# Antibody Fv design against a Streptomycetaceae Lar-family restriction alleviation protein

Target: MTRTPRPGARCPVCGLDQGFDPWGSDGLTPSFAICSCCFIEFGYEDASNAGVMTARAAWIEAGCPWRGSVSERPAAWDPQVQLIDSLKLP

Starting Fv, numbered sequentially along each chain, with heavy-chain residues marked HC, light-chain residues LC and target residues unmarked: VH: DVQLVESGGGLVQPGGSRKLSCAASGFTFSSDRMHWVRQAPEKGLEWVAYISSNGYRKYYADTVKGRFTISRDNPKNTLFLQMTSLRSEDTAMYYCARIKFTRGGGFELTAVWGAGTTVTVSS VL: DIQLTQSPASLAVSLGQRVTISCRASESYQLGFLYLVQWYQQKPGQPPKLLIYAASNLASGVPARFSGSGSGTDFSLNIHPVEEDDIAMYFCQQDESGLLTFGGGTKLEIK

The predicted pose of the binder on its target:
């Protein structure tokens, strides 16, 4: 399945700013890093648009949880704001 | 230095159950996805299951779905495969494997396999 | 479900010659610009050993006489020159988002 490039620093599933580009500057080079919020691996759960939609639906159904270490969670983290931003991703 | 040691294999009757263990050392076990892969006698390799680094995501081959459960105990550096409703076609050498792409120091695949443990399902 | 078909199933060559093993996927799977197709060597009584990852990258510690190539659905492992230590089974493997599929294997023998 072919997908649109994903430039930018936000997780395609939950919208968390990673502080680096999870798919590289071209949006096509997966980092294989793990998102601290939704715990997808970049290149696996987000490898297709269908995969992104499935992972996002599951994350939302679980209540938009922070699934990684609390030490990595931004102090002012707001899952509702993050979710709204994630829905604007291509 | 990276080692994976499987145990828990043996002879089991059809319909029976068996829990395999894989003891990991030499790496940060809690940071890596883990796989079980099996190989029937004189046959090729067949992927069985994988589990994400914190255990949140689990995936199974269709041939074992509903009968096998992958799990991990990260504080004890141990991977498990709980097998139930065993069939003769489950007879195989079972390997645990660490298969992980990284980009930290350049693009690389780390692939480490244990020596395996044999499960024989005799009818 | 993507299947991998390897050819040949077995072959025998003289030391120093070139071996090419083919792996064909039933469907193309591309992750960005990557094809996550690996090659493994397996000697009797041993677990698989990684040779090539992502179609063409040589794994650490593997001699340069091993190389990989391919794209789309067609992938190849090349061994040149063949040495006695290369007697083994060879498997291709595709990684589709963590779902691993293996080819049927190729047995390499030396004449």
């Amino acid at each position: 399945m072919t997908r649109t490039p994903r430039p930018g620093a936000r997780c395609p599933v939950c919208g968390l700013d990673q502080g680096f580009d999870p798919w590289g500057s071209d949006g096509l080079t997966p980092s294989f890093a793990i998102c601290s919020c939704c715990f997808i691996e970049f290149g696996y759960e987000d490898a297709s648009n269908a995969g992104v939609m499935t992972a996002r639906a599951a994350w939302i159904e679980a209540g938009c949880p922070w699934r990684g270490s609390v030490s990595e969670r931004p102090a002012a983290w707001d899952p509702q704001v993050q979710l709204i931003d994630s829905l604007k991703l291509p | 230095d990276v080692q994976l040691v499987e145990s828990g294999g043996g002879l089991v009757q059809p319909g029976g159950s068996r829990k395999l263990s894989c003891a990991a050392s030499g790496f940060t076990f809690s940071s890596d996805r883990m796989h079980w892969v099996r190989q029937a006698p004189e046959k090729g390799l067949e992927w069985v299951a994988y589990i994400s680094s914190n255990g949140y995501r689990k995936y199974y081959a269709d041939t074992v779905k509903g009968r096998f459960t992958i799990s991990r105990d990260n504080p004890k550096n141990t991977l498990f495969l709980q097998m139930t409703s065993l069939r003769s076609e489950d007879t195989a050498m079972y390997y645990c494997a660490r298969i992980k792409f990284t980009r930290g120091g350049g693009f690389e695949l780390t692939a480490v396999w244990g020596a395996g443990t044999t499960v024989t399902v005799s009818s | 479900d993507i299947q991998l078909t390897q050819s040949p199933a077995s072959l025998a060559v003289s030391l120093g010659q070139r071996v090419t093993i083919s792996c064909r996927a039933s469907e193309s799977y591309q992750l960005g610009f990557l094809y996550l197709v690996q090659w493994y060597q397996q000697k009797p009584g041993q677990p698989p050993k990684l040779l090539i990852y992502a179609a063409s990258n040589l794994a650490s510690g593997v001699p340069a006489r091993f190389s990989g190539s391919g794209s789309g659905t067609d992938f190849s492992l090349n061994i040149h020159p063949v040495e006695e230590d290369d007697i083994a089974m060879y498997f291709c493997q595709q990684d589709e988002s963590g779902l691993l599929t293996f080819g049927g294997g190729t047995k390499l023998e030396i004449k």

All structures and binding changes come from a computational model of the interface, not from measurement.

## HC Ser31Gly/Arg57Glu, LC Leu31Ile

This candidate badly underperforms the starting design in silico, so the start remains the reference. In CDR-H2, HC Arg57 forms a salt bridge with target Glu45, which the like-charged glutamate only grazes. HC Gly31 brushes Ile34, LC Ile31 in CDR-L1 loses Phe32, and the pose shifts. Charge repulsion is a plausible contributor.

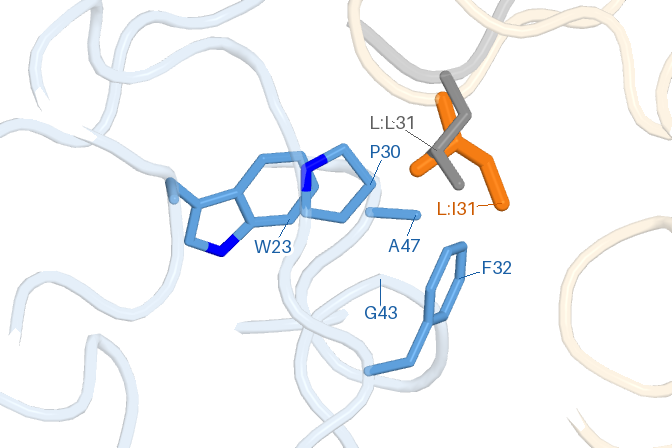
LC Leu31Ile near Trp23, Pro30, Phe32, Gly43 and Ala47, with the old side chain gray, the new one orange and target residues blue. Throughout, dashed lines are the polar contacts of just the one model drawn; some don't hold up in repeat predictions, and the text doesn't count them.

## HC Phe101Tyr/Arg103Asn, LC Phe33Ile

The modelled interaction gets stronger, and this candidate becomes the reference. In CDR-H3, HC Tyr101 keeps its ring against Phe32 and also reaches Tyr44, while the shorter HC Asn103 preserves the hydrogen bond to the Pro30 backbone. LC Ile33 lies against Leu28 and Thr29 and adds a main-chain hydrogen bond with Leu28. These gains may outweigh LC Asp95 losing its bond to Tyr44, though no replacement is isolated.

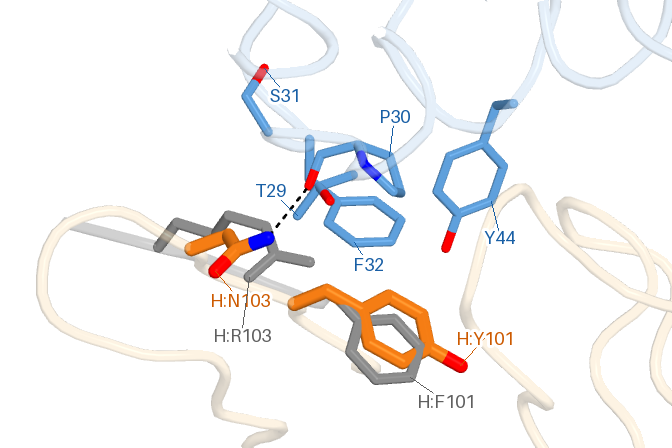
HC Arg103Asn/Phe101Tyr with Thr29, Pro30, Ser31, Phe32 and Tyr44.

## HC Arg33Asn, LC Ser97Arg

Predicted binding weakens sharply. In CDR-H1, HC Arg33 pairs with both Glu41 and Glu45; neutral asparagine offers only hydrogen bonds, to Glu41 and Tyr44. In CDR-L3, LC Arg97 rests against Tyr44 and Ala47 but gives up serine's bond to the Gly43 backbone. Removing a positive charge from this acidic patch is probably costly.

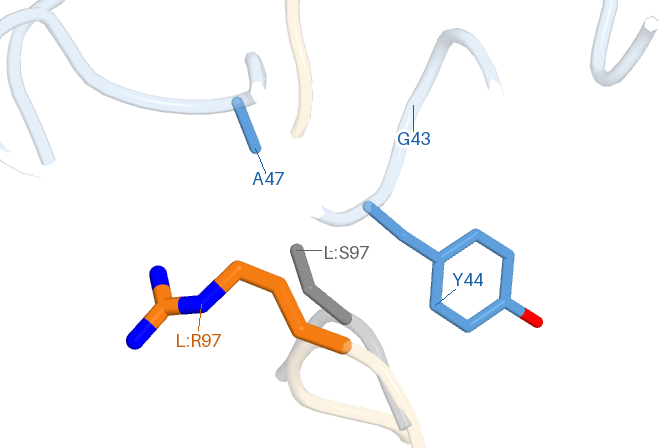
LC Ser97Arg with Gly43, Tyr44 and Ala47.

## HC Arg57Met/Phe107Leu, LC Gln30Tyr/Ser97Leu

The candidate falls far below the reference in silico. Methionine cannot reproduce the hydrogen bonds from HC Arg57 to the Cys38 and Phe39 backbone, and LC Leu97 loses the bond to Gly43. HC Leu107 in CDR-H3 still meets Phe32, and LC Tyr30 settles against Met1 and Arg3. The lost polar anchors seem the likeliest explanation.

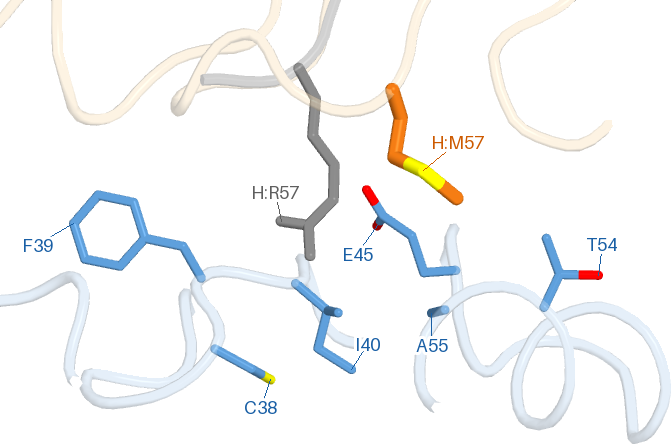
HC Arg57Met with Cys38, Phe39, Ile40 and Glu45.

## HC Arg33Ile/Tyr101Thr, LC Leu36Phe

This combination underperforms severely in silico, yielding no reliable complex. It removes the HC Arg33 salt bridges and the HC Tyr101 ring beside Phe32 and Tyr44, while enlarging a CDR-L1 residue at the edge of Phe32. Any of these could be responsible.

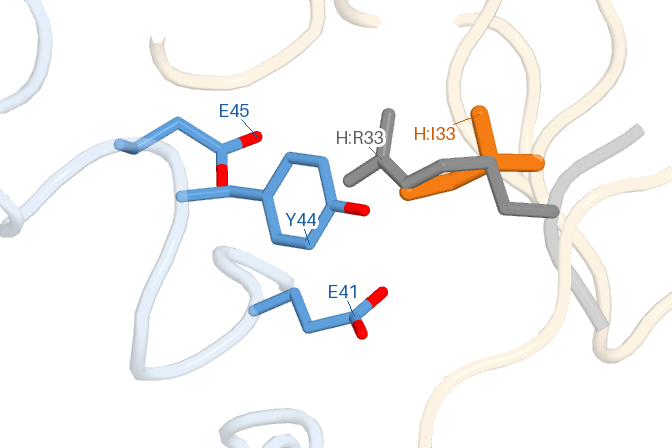
HC Arg33Ile with Glu41, Tyr44 and Glu45.

## HC Tyr50Lys, LC Gly32Tyr

The predicted result is far worse than the reference, and the model cannot place the Fv with confidence. HC Tyr50 in CDR-H2 only skims Tyr44 in the reference, as LC Gly32 does Trp23 and Leu28. Such light contacts do not explain the failure, although glycine may permit a loop shape that larger residues cannot.

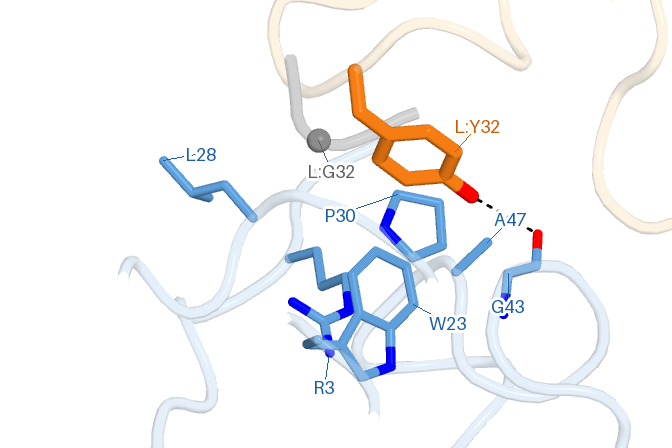
LC Gly32Tyr with Arg3, Trp23, Leu28 and Pro30.

## HC Arg33Lys/Tyr56Arg/Tyr101Ser, LC Leu31Ile

Here the modelled interaction gets weaker. HC Arg56 in CDR-H2 trades a hydrogen bond to Arg67 for a clash of positive charges. HC Lys33 keeps the Glu41 salt bridge but not the one with Glu45. HC Ser101 no longer reaches Tyr44, and LC Ile31 loses Phe32 and Ala47. Repulsion and thinner packing may both matter.

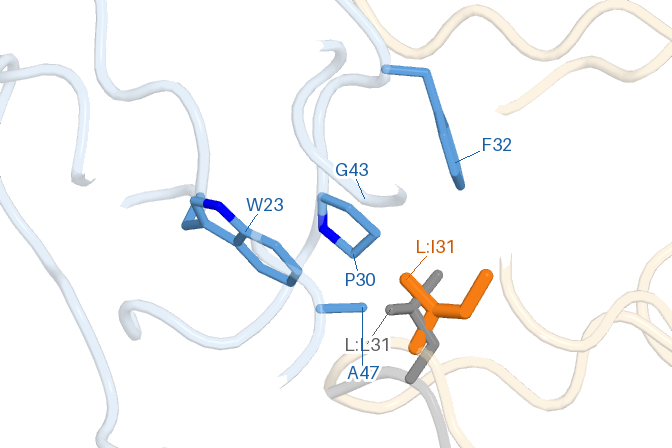
LC Leu31Ile with Trp23, Pro30, Phe32, Gly43 and Ala47.

## HC Ser53Ile, LC Tyr29Phe/Asp95Glu

The candidate underperforms the reference in silico. HC Ile53 in CDR-H2 sits more fully against Ile34 and Phe39, and LC Glu95 in CDR-L3 hydrogen-bonds to Tyr44, while LC Phe29 loses a faint contact with Ala47. The local gains do not explain the outcome; the loss of backbone bonds from HC Arg57 and LC Ser97 might.

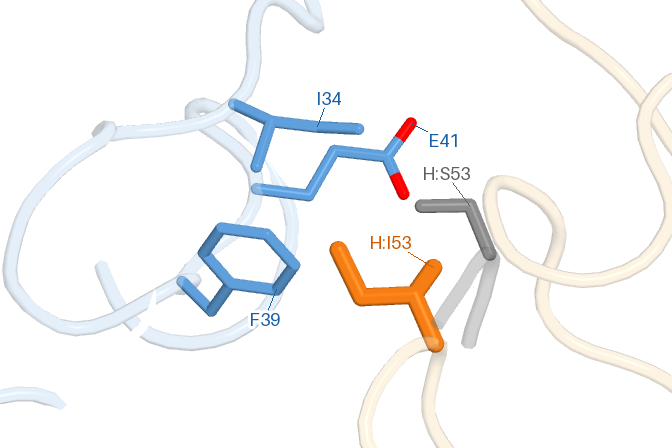
HC Ser53Ile with Ile34, Phe39 and Glu41.

## HC Tyr56Gln/Arg57His/Phe107Ile, LC Gln30Glu

Computed binding declines. HC Gln56 still bonds to Arg67, HC His57 retains the Cys38 and Phe39 backbone bonds, and HC Ile107 still meets Phe32. LC Glu30 merely brushes the target's N-terminus, and LC Ser97 loses its bond to Gly43. With so much preserved, the cause is unclear, though smaller side chains may cover less surface.

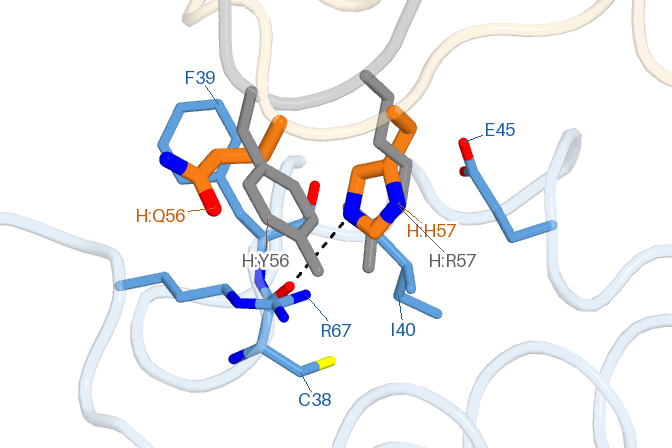
HC Arg57His/Tyr56Gln with Cys38, Phe39, Ile40, Glu45 and Arg67.

## HC Arg33Lys/Asn54Leu/Tyr56Phe, LC Leu31Val

This candidate outperforms the reference in silico and replaces it. In CDR-H2, HC Leu54 spans Phe39 and Arg67, and HC Phe56 stays against Arg67 without the hydrogen bond. Both suit the nonpolar stem of an arginine. HC Lys33 holds Glu41, now joined by HC Lys100. LC Val31 keeps most of leucine's contacts, with LC Leu36 taking up Phe32. The gain cannot be assigned to one replacement.

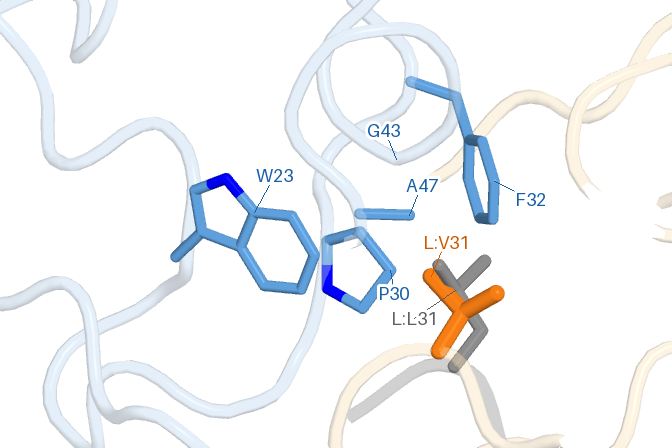
LC Leu31Val with Trp23, Pro30, Phe32, Gly43 and Ala47.

## HC Ser53Ile/Tyr101Phe, LC Ser28Lys/Val31Thr

The modelled interaction becomes much weaker. LC Thr31 is similar to valine in size but polar, and it loses Gly43 and Ala47, suggesting that this site prefers hydrocarbon. HC Ile53 again meets Ile34 and Phe39, HC Phe101 keeps Phe32, and LC Lys28 hardly reaches Met1. The HC Lys100 salt bridge and the LC Ile33 main-chain bond also disappear.

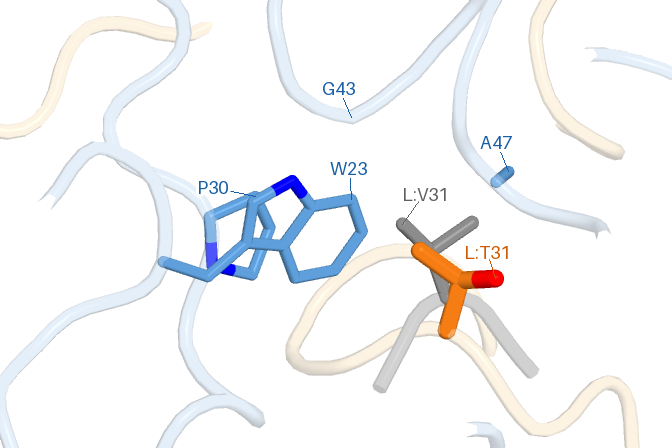
LC Val31Thr with Trp23, Pro30, Gly43 and Ala47.

## HC Ser53Gln, LC Leu99Arg

Predicted binding strengthens, making this the new reference. Where serine only grazes Phe39, HC Gln53 lies along Ile34 and Phe39 and hydrogen-bonds to Glu41, which HC Lys100 releases. Glutamine's nonpolar stem and polar tip appear to suit this mixed surface. Position LC 99 in CDR-L3 has no lasting target contact before or after, so HC Gln53 is the likelier contributor, though an indirect effect remains possible.

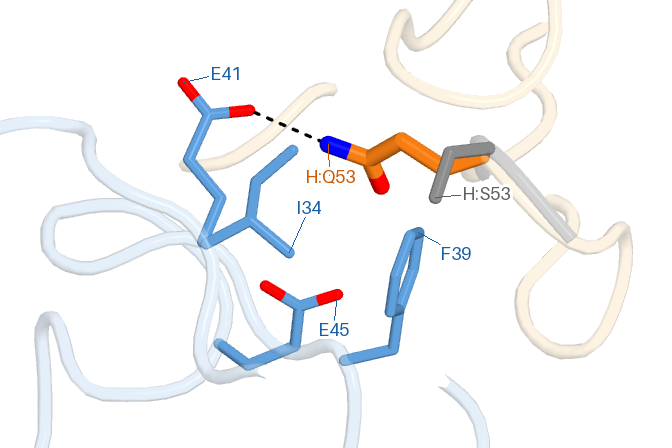
HC Ser53Gln with Ile34, Phe39, Glu41 and Glu45.

## HC Ser31Pro/Tyr101Asn, LC Ile33Arg/Ser97Arg

In silico, the candidate underperforms by a wide margin. LC Arg33 gains a salt bridge with Asp26 and HC Asn101 a hydrogen bond to Tyr44, but the HC Tyr101 ring is gone. HC Pro31 loses a light contact with Ile34, LC Arg97 drops the bond to the Tyr44 backbone, and HC Asp32 ends up near the like-charged Glu41. The new polar contacts apparently cannot compensate.

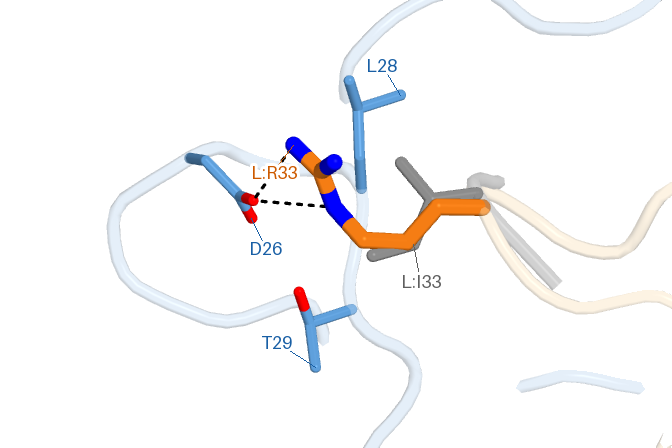
LC Ile33Arg with Asp26, Leu28 and Thr29.

## LC Gln30Phe/Val31Tyr

A large drop in modelled binding follows. LC Phe30 engages Met1 and Arg3, and LC Tyr31 reaches Arg3 and bonds to the Gly43 backbone while losing Ala47. However, LC Ile33 lets go of Leu28, and LC Leu34 of Pro30. The added bulk seems to rearrange CDR-L1 unfavorably.

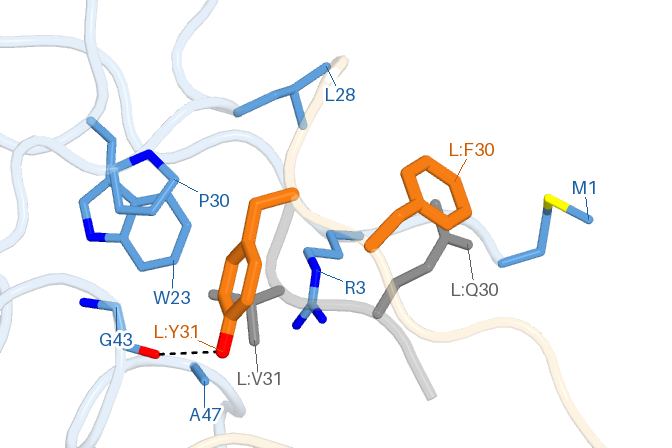
LC Val31Tyr/Gln30Phe with Met1, Arg3, Trp23, Leu28, Pro30, Gly43 and Ala47.

## HC Lys33Leu/Phe56Val

The modelled interaction gets weaker. HC Leu33 still rests against Tyr44 but cannot pair with Glu41, although HC Lys100 steps in. HC Val56 is short and only skims Arg67. Both the lost charge and the lost ring plausibly contribute.

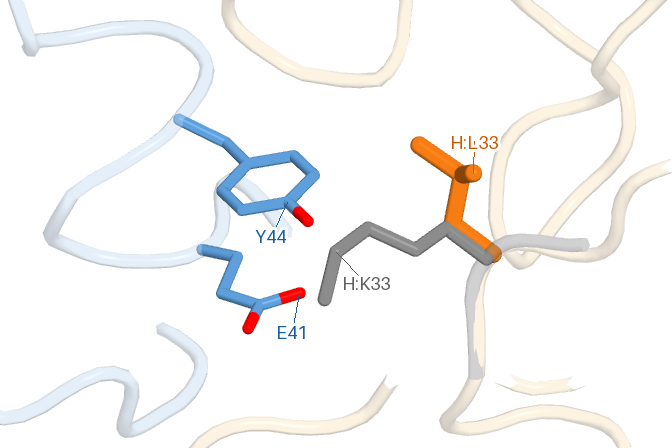
HC Lys33Leu with Glu41 and Tyr44.

## HC Gln53Lys, LC Gly32Arg

The reference far outperforms this candidate in silico. HC Lys53 exchanges the Glu41 hydrogen bond for a salt bridge with Glu45 and a bond to the Phe39 backbone. LC Arg32 engages Leu28 and Thr29, but LC Val31 loses Gly43 and Ala47, and HC Asn103 its bond to Pro30. Replacing the glycine may be displacing its neighbors.

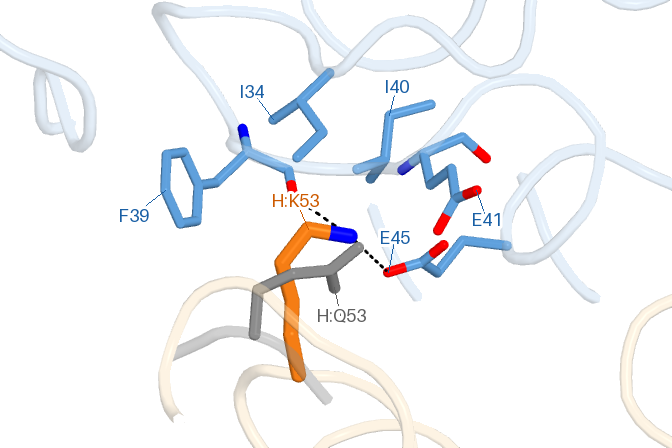
HC Gln53Lys with Ile34, Phe39, Ile40, Glu41 and Glu45.

## HC Tyr101Glu, LC Gly32Met/Asp95Phe

The candidate fares far worse computationally, with no dependable binding mode. It puts an acid in place of the ring beside Phe32 and Tyr44, removes the LC Asp95 side chain that bonds to Tyr44, and again replaces LC Gly32. Their individual effects cannot be separated.

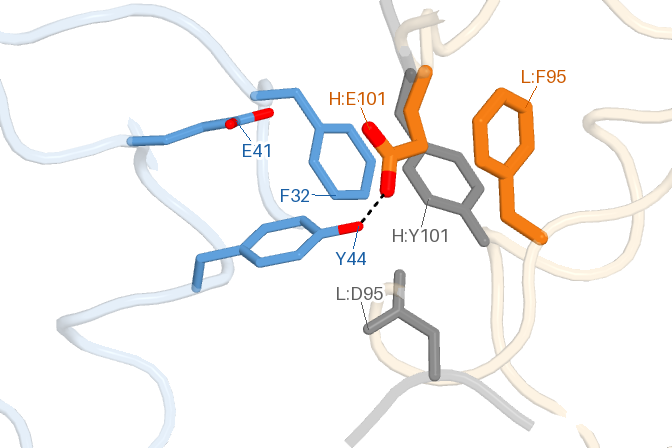
HC Tyr101Glu and LC Asp95Phe with Phe32, Glu41 and Tyr44.

## HC Ser31Thr, LC Gln30Tyr

The modelled interaction is essentially unchanged, and the reference stands. HC Thr31 only brushes Ile34 and Phe39. LC Tyr30 lies along Met1, Thr2 and Arg3 and bonds to the Met1 backbone, where glutamine makes only slight contact. Contacts with this possibly flexible terminus may be worth little.

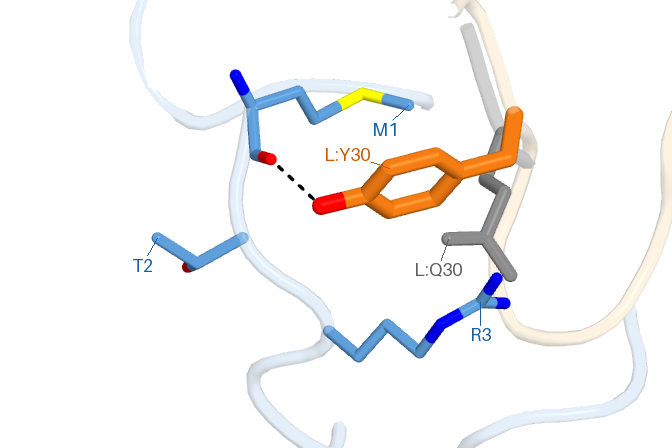
LC Gln30Tyr with Met1, Thr2 and Arg3.

## Final design

The best design carries HC Arg33Lys/Ser53Gln/Asn54Leu/Tyr56Phe/Phe101Tyr/Arg103Asn and LC Leu31Val/Phe33Ile/Leu99Arg. It greatly outperforms the start in silico, with a confidently predicted interface.

Final Fv: VH: DVQLVESGGGLVQPGGSRKLSCAASGFTFSSDKMHWVRQAPEKGLEWVAYISQLGFRKYYADTVKGRFTISRDNPKNTLFLQMTSLRSEDTAMYYCARIKYTNGGGFELTAVWGAGTTVTVSS VL: DIQLTQSPASLAVSLGQRVTISCRASESYQVGILYLVQWYQQKPGQPPKLLIYAASNLASGVPARFSGSGSGTDFSLNIHPVEEDDIAMYFCQQDESGRLTFGGGTKLEIK

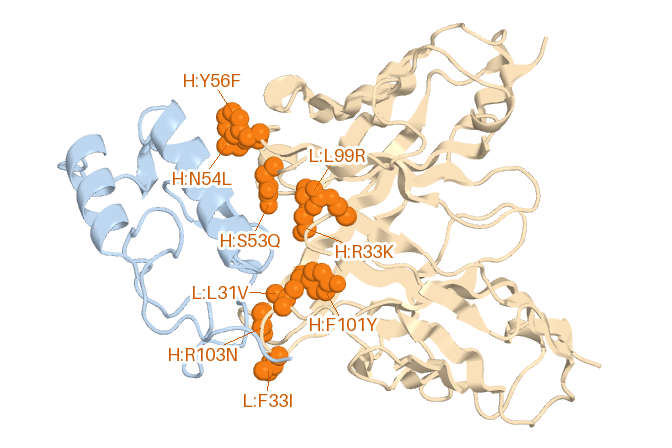
The whole final complex, with the target pale blue, the binder pale orange and side chains that differ from the start as orange spheres.

## What the predictions favor

Because replacements come in groups, these preferences are inferences. At the target's acidic patch, the predictions favor lysine or arginine at HC 33 facing Glu41, arginine at HC 57 facing Glu45, and glutamine at HC 53 joining Glu41 to Ile34 and Phe39. Beside Phe39 and Arg67, they favor nonpolar HC Leu54 and aromatic HC Phe56.

Target Phe32 and Tyr44 are best served by HC Tyr101 and HC Phe107, with LC Asp95 and LC Ser97 supplying hydrogen bonds to Tyr44. The loop around Trp23, Leu28 and Pro30 suits aliphatic residues, namely LC Val31, LC Ile33 and LC Leu34, along with HC Asn103 bonding to the Pro30 backbone.

The predictions argue against removing the positive charge at HC 33 or HC 57, adding one at HC 56, or giving up HC Tyr101. They also disfavor polar or aromatic residues at LC 31 and bulky ones at LC 32 or LC 97. Extra contacts with the target's N-terminus bring no evident predicted gain.